# Reading a cupin-binding nanobody, one substitution at a time

The starting design was a nanobody (VHH) of 123 residues, modelled against a largely β-stranded surface of its target, a cupin. Every structure and outcome described here was computed rather than measured, so all statements about binding are predictions.

Target sequence: MEITIKQLDEKEFHKLGIKNWPIWEKEISKFSWNYENEEQCYFIEGDATVLAKGNIYKIKKGDFVIFPKGLSTRWVILEPVKKHYKM

Starting nanobody: EVKLVESGGGLVQPGGSLRLSCAASGGVSSDDNGGWYRQTPGKQRDLVADISGDGDTTYGDSVKGRFTISRDNTKNTVYLQMNSLKPEDTAVYYCARTRIAGSPWEPPGPDYWGQGTQVTVSS

The predicted pose of the binder on its target:
Amino acid sequence: MEITIKQLDEKEFHKLGIKNWPIWEKEISKFSWNYENEEQCYFIEGDATVLAKGNIYKIKKGDFVIFPKGLSTRWVILEPVKKHYKM
Amino acid sequence: EVKLVESGGGLVQPGGSLRLSCAASGGVSSDDNGGWYRQTPGKQRDLVADISGDGDTTYGDSVKGRFTISRDNTKNTVYLQMNSLKPEDTAVYYCARTRIAGSPWEPPGPDYWGQGTQVTVSS
């Protein structure tokens, strides 16, 4: 059960319909988040650092990220972020 | 007012060791997270090690097995033991103490930063 980070090509991006997913924005902050359900995200702006299961994950603009169901995380946001998400 | 003072940086040869200390004065809580970040010119600060109020530790891949974060709550101090140092570890190291918000909808907690200490690994 690990965070997946990958880049999408144009076909994958359009197939998922990401443009139609809701947008989440967050200012500089540090917070906890527990995923009751899987969440898929596409980062539009900013970088985020996520701590999970003893590991640090660096997420940047353009990353497609899957947070598995049941994951406990802590987020570190040092510049404002914007992402599409689907739960 | 909380003040964080970093110490222990310096010049060291590859393979060497340094121990960084971050002493807090003022109202930090034992529940606050302690973190060590590093920054090179032109880049954002990178979290390299984090320790929770409960003592749980988290490390970046590039430092696992070489760096150890610890805390001494009786001295309000967070440490970073850095072993097997490499030239790519050269950076300004910053400590931070942070109250982690319980959810993304809560206001951000207080976030305190030290002034930074230079670590240079060079022959």

Residues are numbered sequentially along each chain, not by an antibody scheme.

The nanobody used both its loops and its framework. In CDR3, the backbone of Ala101 paired with that of target Lys30 and Ser32, while Pro104 and Trp105 rested against target Trp33. Framework Leu47 and CDR2 Thr58 covered target Leu51 and Ile56. Among the polar contacts, binder Asn33 hydrogen-bonded to target Arg74, and binder Asp46 and Asp111 formed salt bridges with target Lys58 and Lys30, respectively.

Each variant was made from, and compared with, the best design up to that point, called the parent.

## D50F

The D50F mutant was predicted to bind the cupin far less avidly than the parent. Asp50, in CDR2, had lain against target Leu51, but with phenylalanine there the complex could not be modelled reliably. A neighbouring leucine might seem to invite a hydrophobic ring, yet target Arg74 was also close, and the site probably suited a small acid better.

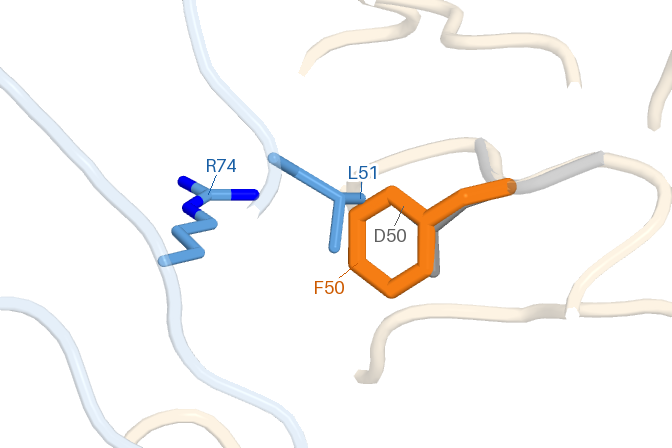
D50F overlaid on the parent's pose, with the old side chain in gray, the new one in orange, and target Leu51 and Arg74 in blue. Here and below, any dashes link polar atoms that lie close in one sampled model; a bond that most other predictions lack is treated as absent in the text.

## P108V

Against the parent, the P108V variant lost heavily on predicted affinity. Pro108 of CDR3 had touched target Ser29, whereas the valine variant found no convincing placement. Proline's ring restricts the backbone, and valine, though similar in size, may have failed to hold the loop's shape.

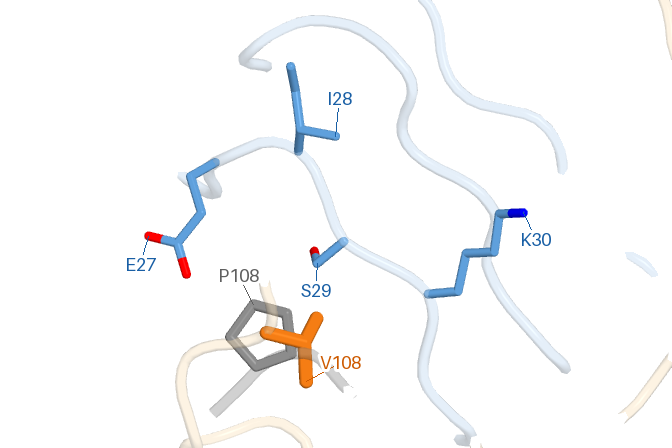
P108V overlaid on the parent's pose, beside target Glu27, Ile28, Ser29 and Lys30.

## D111A

Put simply, D111A was expected to make the nanobody stick less tightly. Asp111 in CDR3 had formed a salt bridge with target Lys30, and alanine made no lasting contact in its place. Binder Glu106 gained a backbone hydrogen bond to target Lys26, apparently too little to compensate.

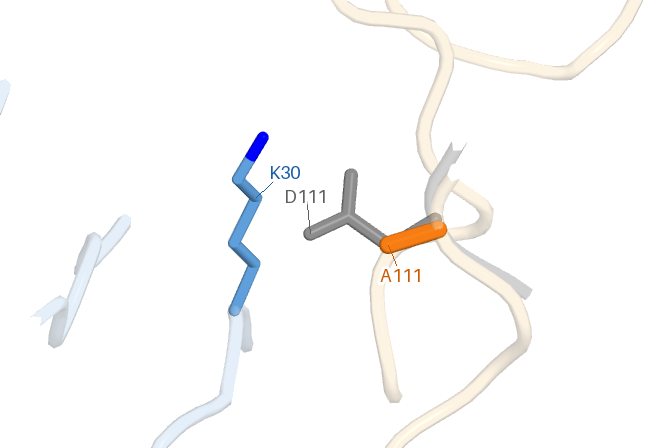
D111A next to target Lys30.

## P104T

The P104T mutant was modelled as a much less avid binder than the parent. Pro104 of CDR3 had nestled against target Phe31 and Trp33 and made a backbone hydrogen bond to target Lys26. With threonine, no dependable binding mode emerged. Proline rings sit well on aromatic faces, so the substitution may have cost both that fit and some loop rigidity.

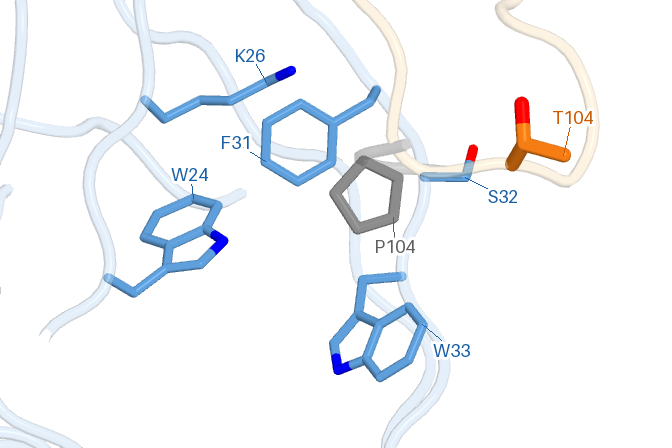
P104T overlaid on the parent's pose, among target Trp24, Lys26, Phe31 and Trp33.

## Y59W

The Y59W variant fell far behind the parent on computed affinity. Tyr59 in CDR2 had only grazed target Gly54, Asn55 and Ile56, yet tryptophan left the nanobody's position uncertain. Such light contacts do not explain so large a loss.

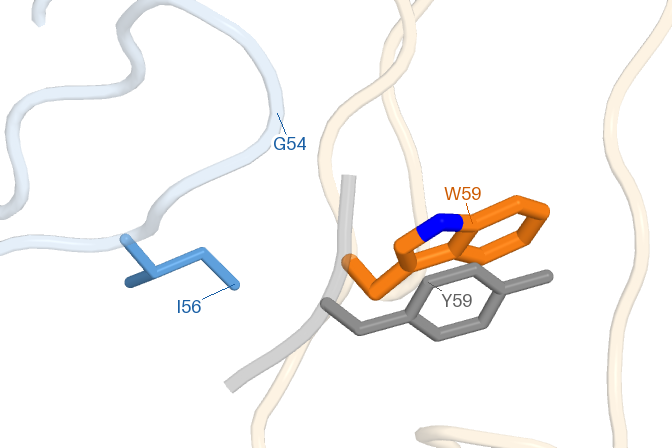
Y59W near target Gly54 and Ile56.

## N33D

N33D was predicted to make the nanobody stick more tightly. In CDR1, Asn33's hydrogen bond to target Arg74 became a salt bridge from Asp33, and binder Glu106 gained a backbone hydrogen bond to target Lys26. Aspartate has nearly the shape of asparagine, so it probably added charge attraction without disturbing the fit. N33D became the parent.

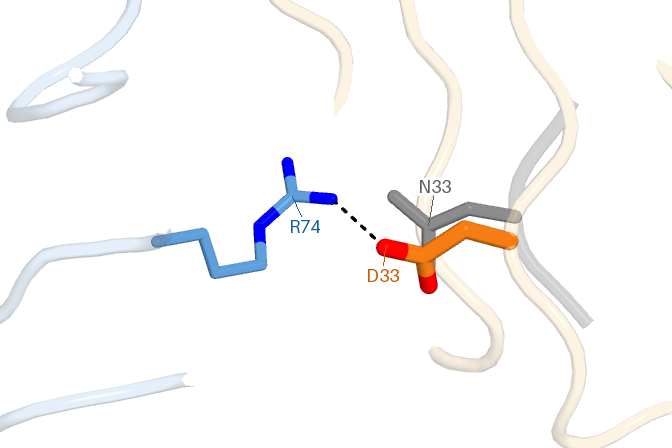
N33D beside target Arg74.

## W105M

The W105M mutant was expected to bind far less avidly than the N33D parent. Trp105 in CDR3 had leaned on target Trp33, and the methionine variant could not be placed with confidence. At this stage the interface may have depended on that aromatic contact, which a thin, flexible side chain would struggle to reproduce.

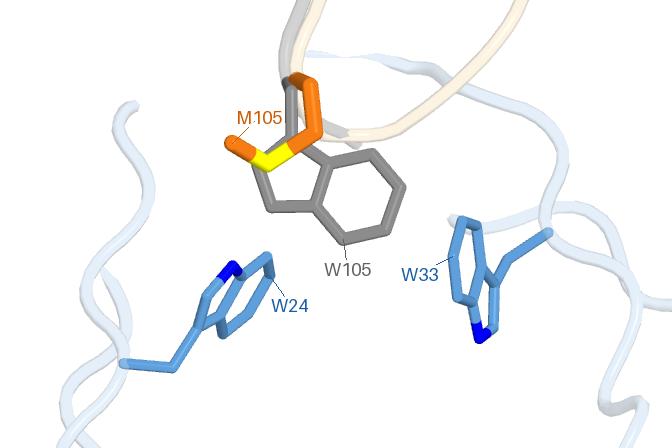
W105M near target Trp24 and Trp33.

## D33P

Against the parent, the D33P variant lost badly on predicted affinity. It removed the acid that bridged to target Arg74, and no trustworthy complex resulted. Unlike aspartate or asparagine, proline offers arginine no polar side chain, and it may also have distorted CDR1.

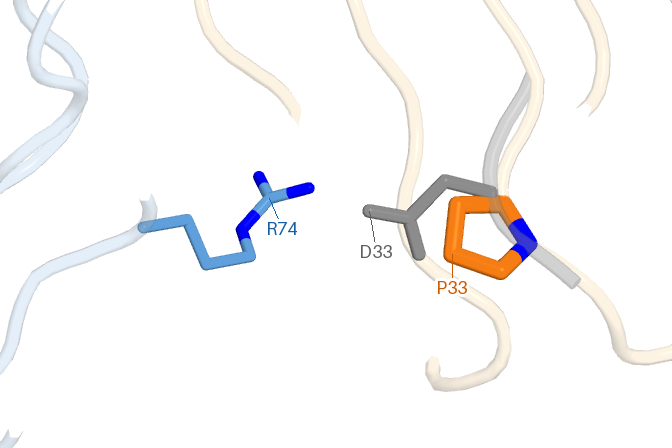
D33P overlaid on the parent's pose, beside target Arg74.

## W105S

In the predictions, W105S made the nanobody stick much less tightly. Where binder Trp105 had met target Trp33, serine offered very little nonpolar surface, and the variant had no well-defined pose. Like the methionine result, this suggested that the N33D parent relied on the large ring.

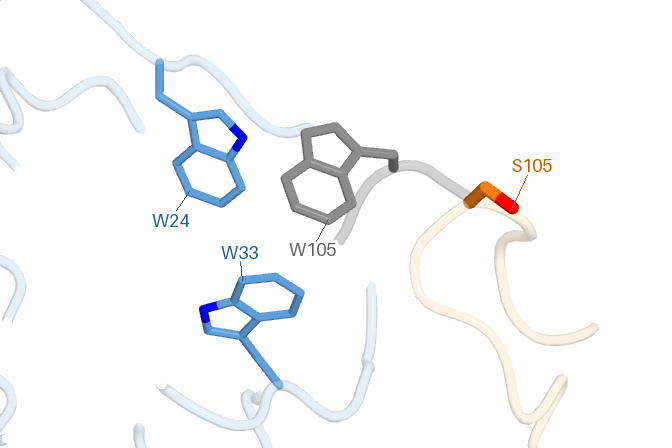
W105S overlaid on the parent's pose, near target Trp24 and Trp33.

## P108N

The P108N mutant was predicted to bind much less avidly than the parent, in which Pro108 lay against target Glu27 and Ser29. Asparagine instead touched target Ser29 and Lys30 and hydrogen-bonded to the Lys30 backbone. Meanwhile, binder Trp105, Asp111 and Trp113 lost their packing against target Trp33, Lys30 and Leu78, respectively. The new hydrogen bond seems to have come at the price of the surrounding loop's fit.

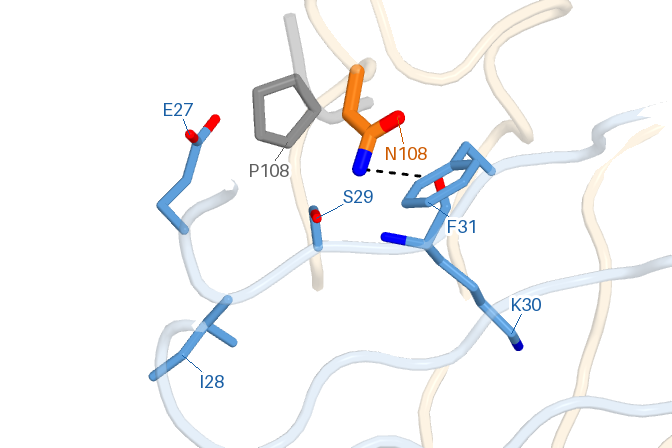
P108N alongside target residues Glu27 through Phe31.

## P108H

The P108H variant trailed the parent by a wide margin on computed affinity. Proline's contacts with target Glu27 and Ser29 gave way to an unreliable pose. With hydrophobic, amide and aromatic replacements all faring poorly, the likeliest common cause was the loss of proline's backbone constraint.

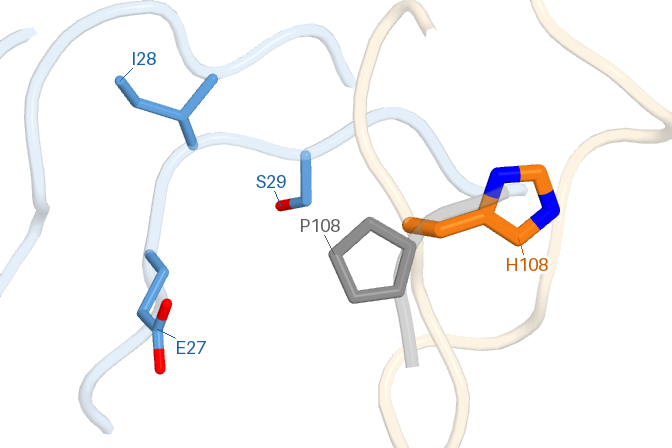
P108H beside target Glu27, Ile28 and Ser29.

## T58A

Put simply, T58A was expected to tighten the nanobody's hold. Alanine touched the same target residues as threonine had: Leu51, Gly54, Asn55 and Ile56. Around it, however, binder Tyr59 gained a backbone-to-backbone hydrogen bond with target Ile56, binder Leu47 gained a backbone hydrogen bond to target Lys58, and binder Ile100 reached target Arg74.

The smaller side chain probably let CDR2 settle closer to the target strand. That appeared to outweigh the contacts lost by binder Glu106, Pro108 and Trp113 with target Lys26, Glu27 and Leu78, respectively. N33D/T58A became the parent.

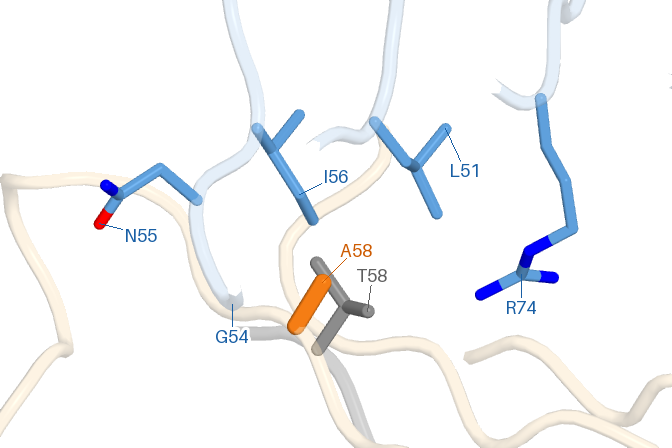
T58A with target Leu51, Gly54, Asn55, Ile56 and Arg74.

## A101N

The A101N mutant was modelled as binding far less avidly than the parent. Asparagine kept alanine's backbone pairing with target Lys30 and Ser32 and its contact with target Phe31, and even added a backbone hydrogen bond to Ser32. The contacts do not account for the loss, although a larger polar group may be costly in such a close-fitting stretch of CDR3.

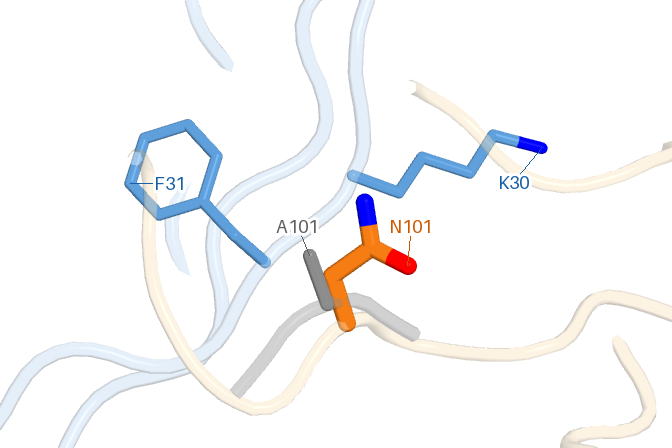
A101N next to target Lys30 and Phe31.

## D111M

Against the parent, the D111M variant won on predicted affinity. Methionine gave up aspartate's salt bridge with target Lys30 and lay against target Ile28, Ser29 and Leu78. Lys30 also lost its hydrogen bond to binder Thr98, but formed new salt bridges with binder Asp33 and Asp50.

Alanine, on an earlier parent, had removed the same charge and made no contact in return. Methionine probably did better because it was long enough to reach a hydrophobic patch, while other acids took over the lysine. N33D/T58A/D111M became the parent.

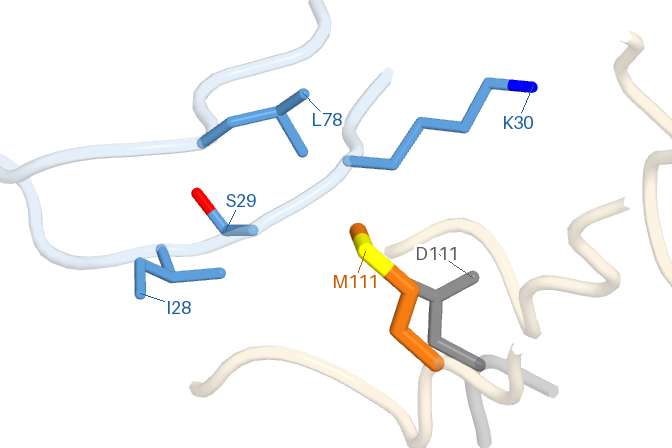
D111M among target Ile28, Ser29, Lys30 and Leu78.

## D56S

With D56S, the nanobody was expected to stick about as tightly as before. Asp56 in CDR2 had made a salt bridge and a backbone hydrogen bond with target Arg74, whereas serine only brushed it. Binder Asp33 and Asp50 also paired with that arginine in the parent, which may have made Asp56 redundant. The substitution was not carried forward.

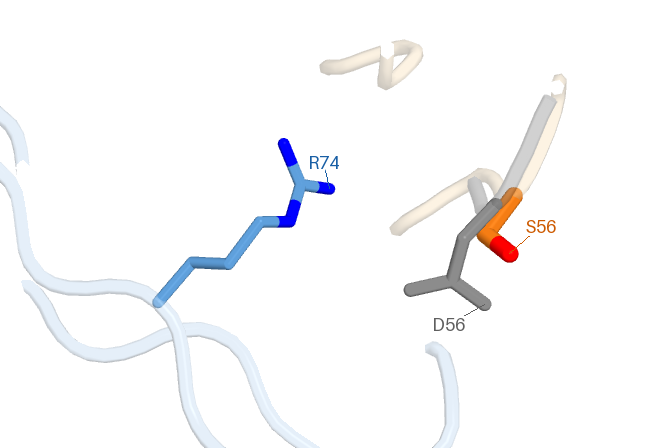
D56S beside target Arg74.

## W105M on the N33D/T58A/D111M parent

This time, the W105M mutant was predicted to bind about as avidly as its parent. Tryptophan's contact with target Trp33 disappeared, and methionine made no consistent contact of its own. Binder Ile100, Pro104 and Glu106 also lost contacts with target Ser32, Trp24 and Lys26, respectively.

The local contacts therefore do not explain the tie. Plausibly, T58A and D111M had together anchored the nanobody well enough that it no longer depended on the tryptophan. The parent kept Trp105.

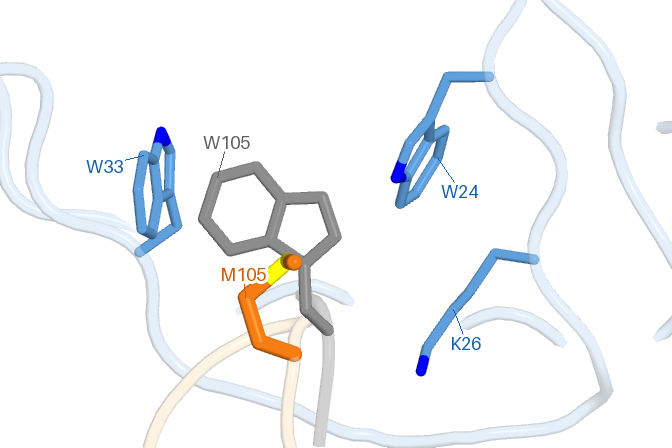
W105M with target Trp24, Lys26 and Trp33.

## The best design: N33D/T58A/D111M

The top-ranked variant was N33D/T58A/D111M. Its interface was modelled with confidence, and it was predicted to bind far better than the starting design.

Final nanobody: EVKLVESGGGLVQPGGSLRLSCAASGGVSSDDDGGWYRQTPGKQRDLVADISGDGDTAYGDSVKGRFTISRDNTKNTVYLQMNSLKPEDTAVYYCARTRIAGSPWEPPGPMYWGQGTQVTVSS

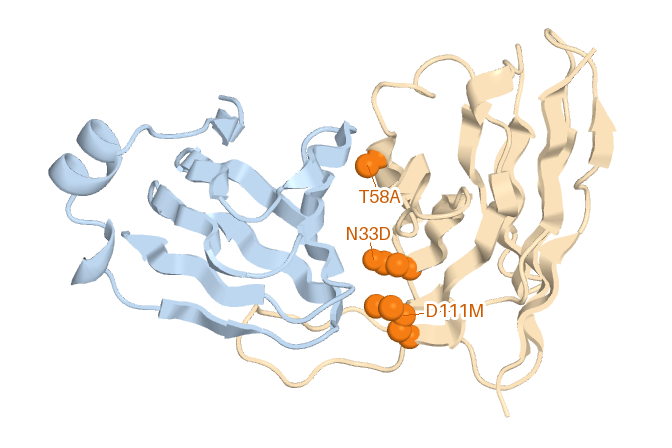
The whole final complex, with the cupin in pale blue, the nanobody in pale orange, and the N33D/T58A/D111M side chains as orange spheres.

## What this cupin wants from a binder

The predictions favor acidic side chains facing target Lys30 and Arg74. Binder Asp33 and Asp50 each bridged to both in the final model, while binder Asp46 paired with target Lys58. The further acid at binder position 56 appeared optional.

They also favor close backbone pairing with the target's strands, through binder Tyr59 and Ala101, with small side chains at binder positions 58 and 101. Hydrophobic contacts completed the interface: binder Leu47 covered target Leu51 and Ile56, binder Ile100 and Pro104 met target Phe31, and a long nonpolar side chain at binder position 111 reached target Ile28 and Leu78.

The predictions argue against replacing binder Pro104 or Pro108, adding aromatic bulk at positions 50 or 59, putting proline at 33 or asparagine at 101, or trimming 111 to alanine. Binder Trp105 is safest kept, since methionine was tolerated there only once the rest of the interface had improved.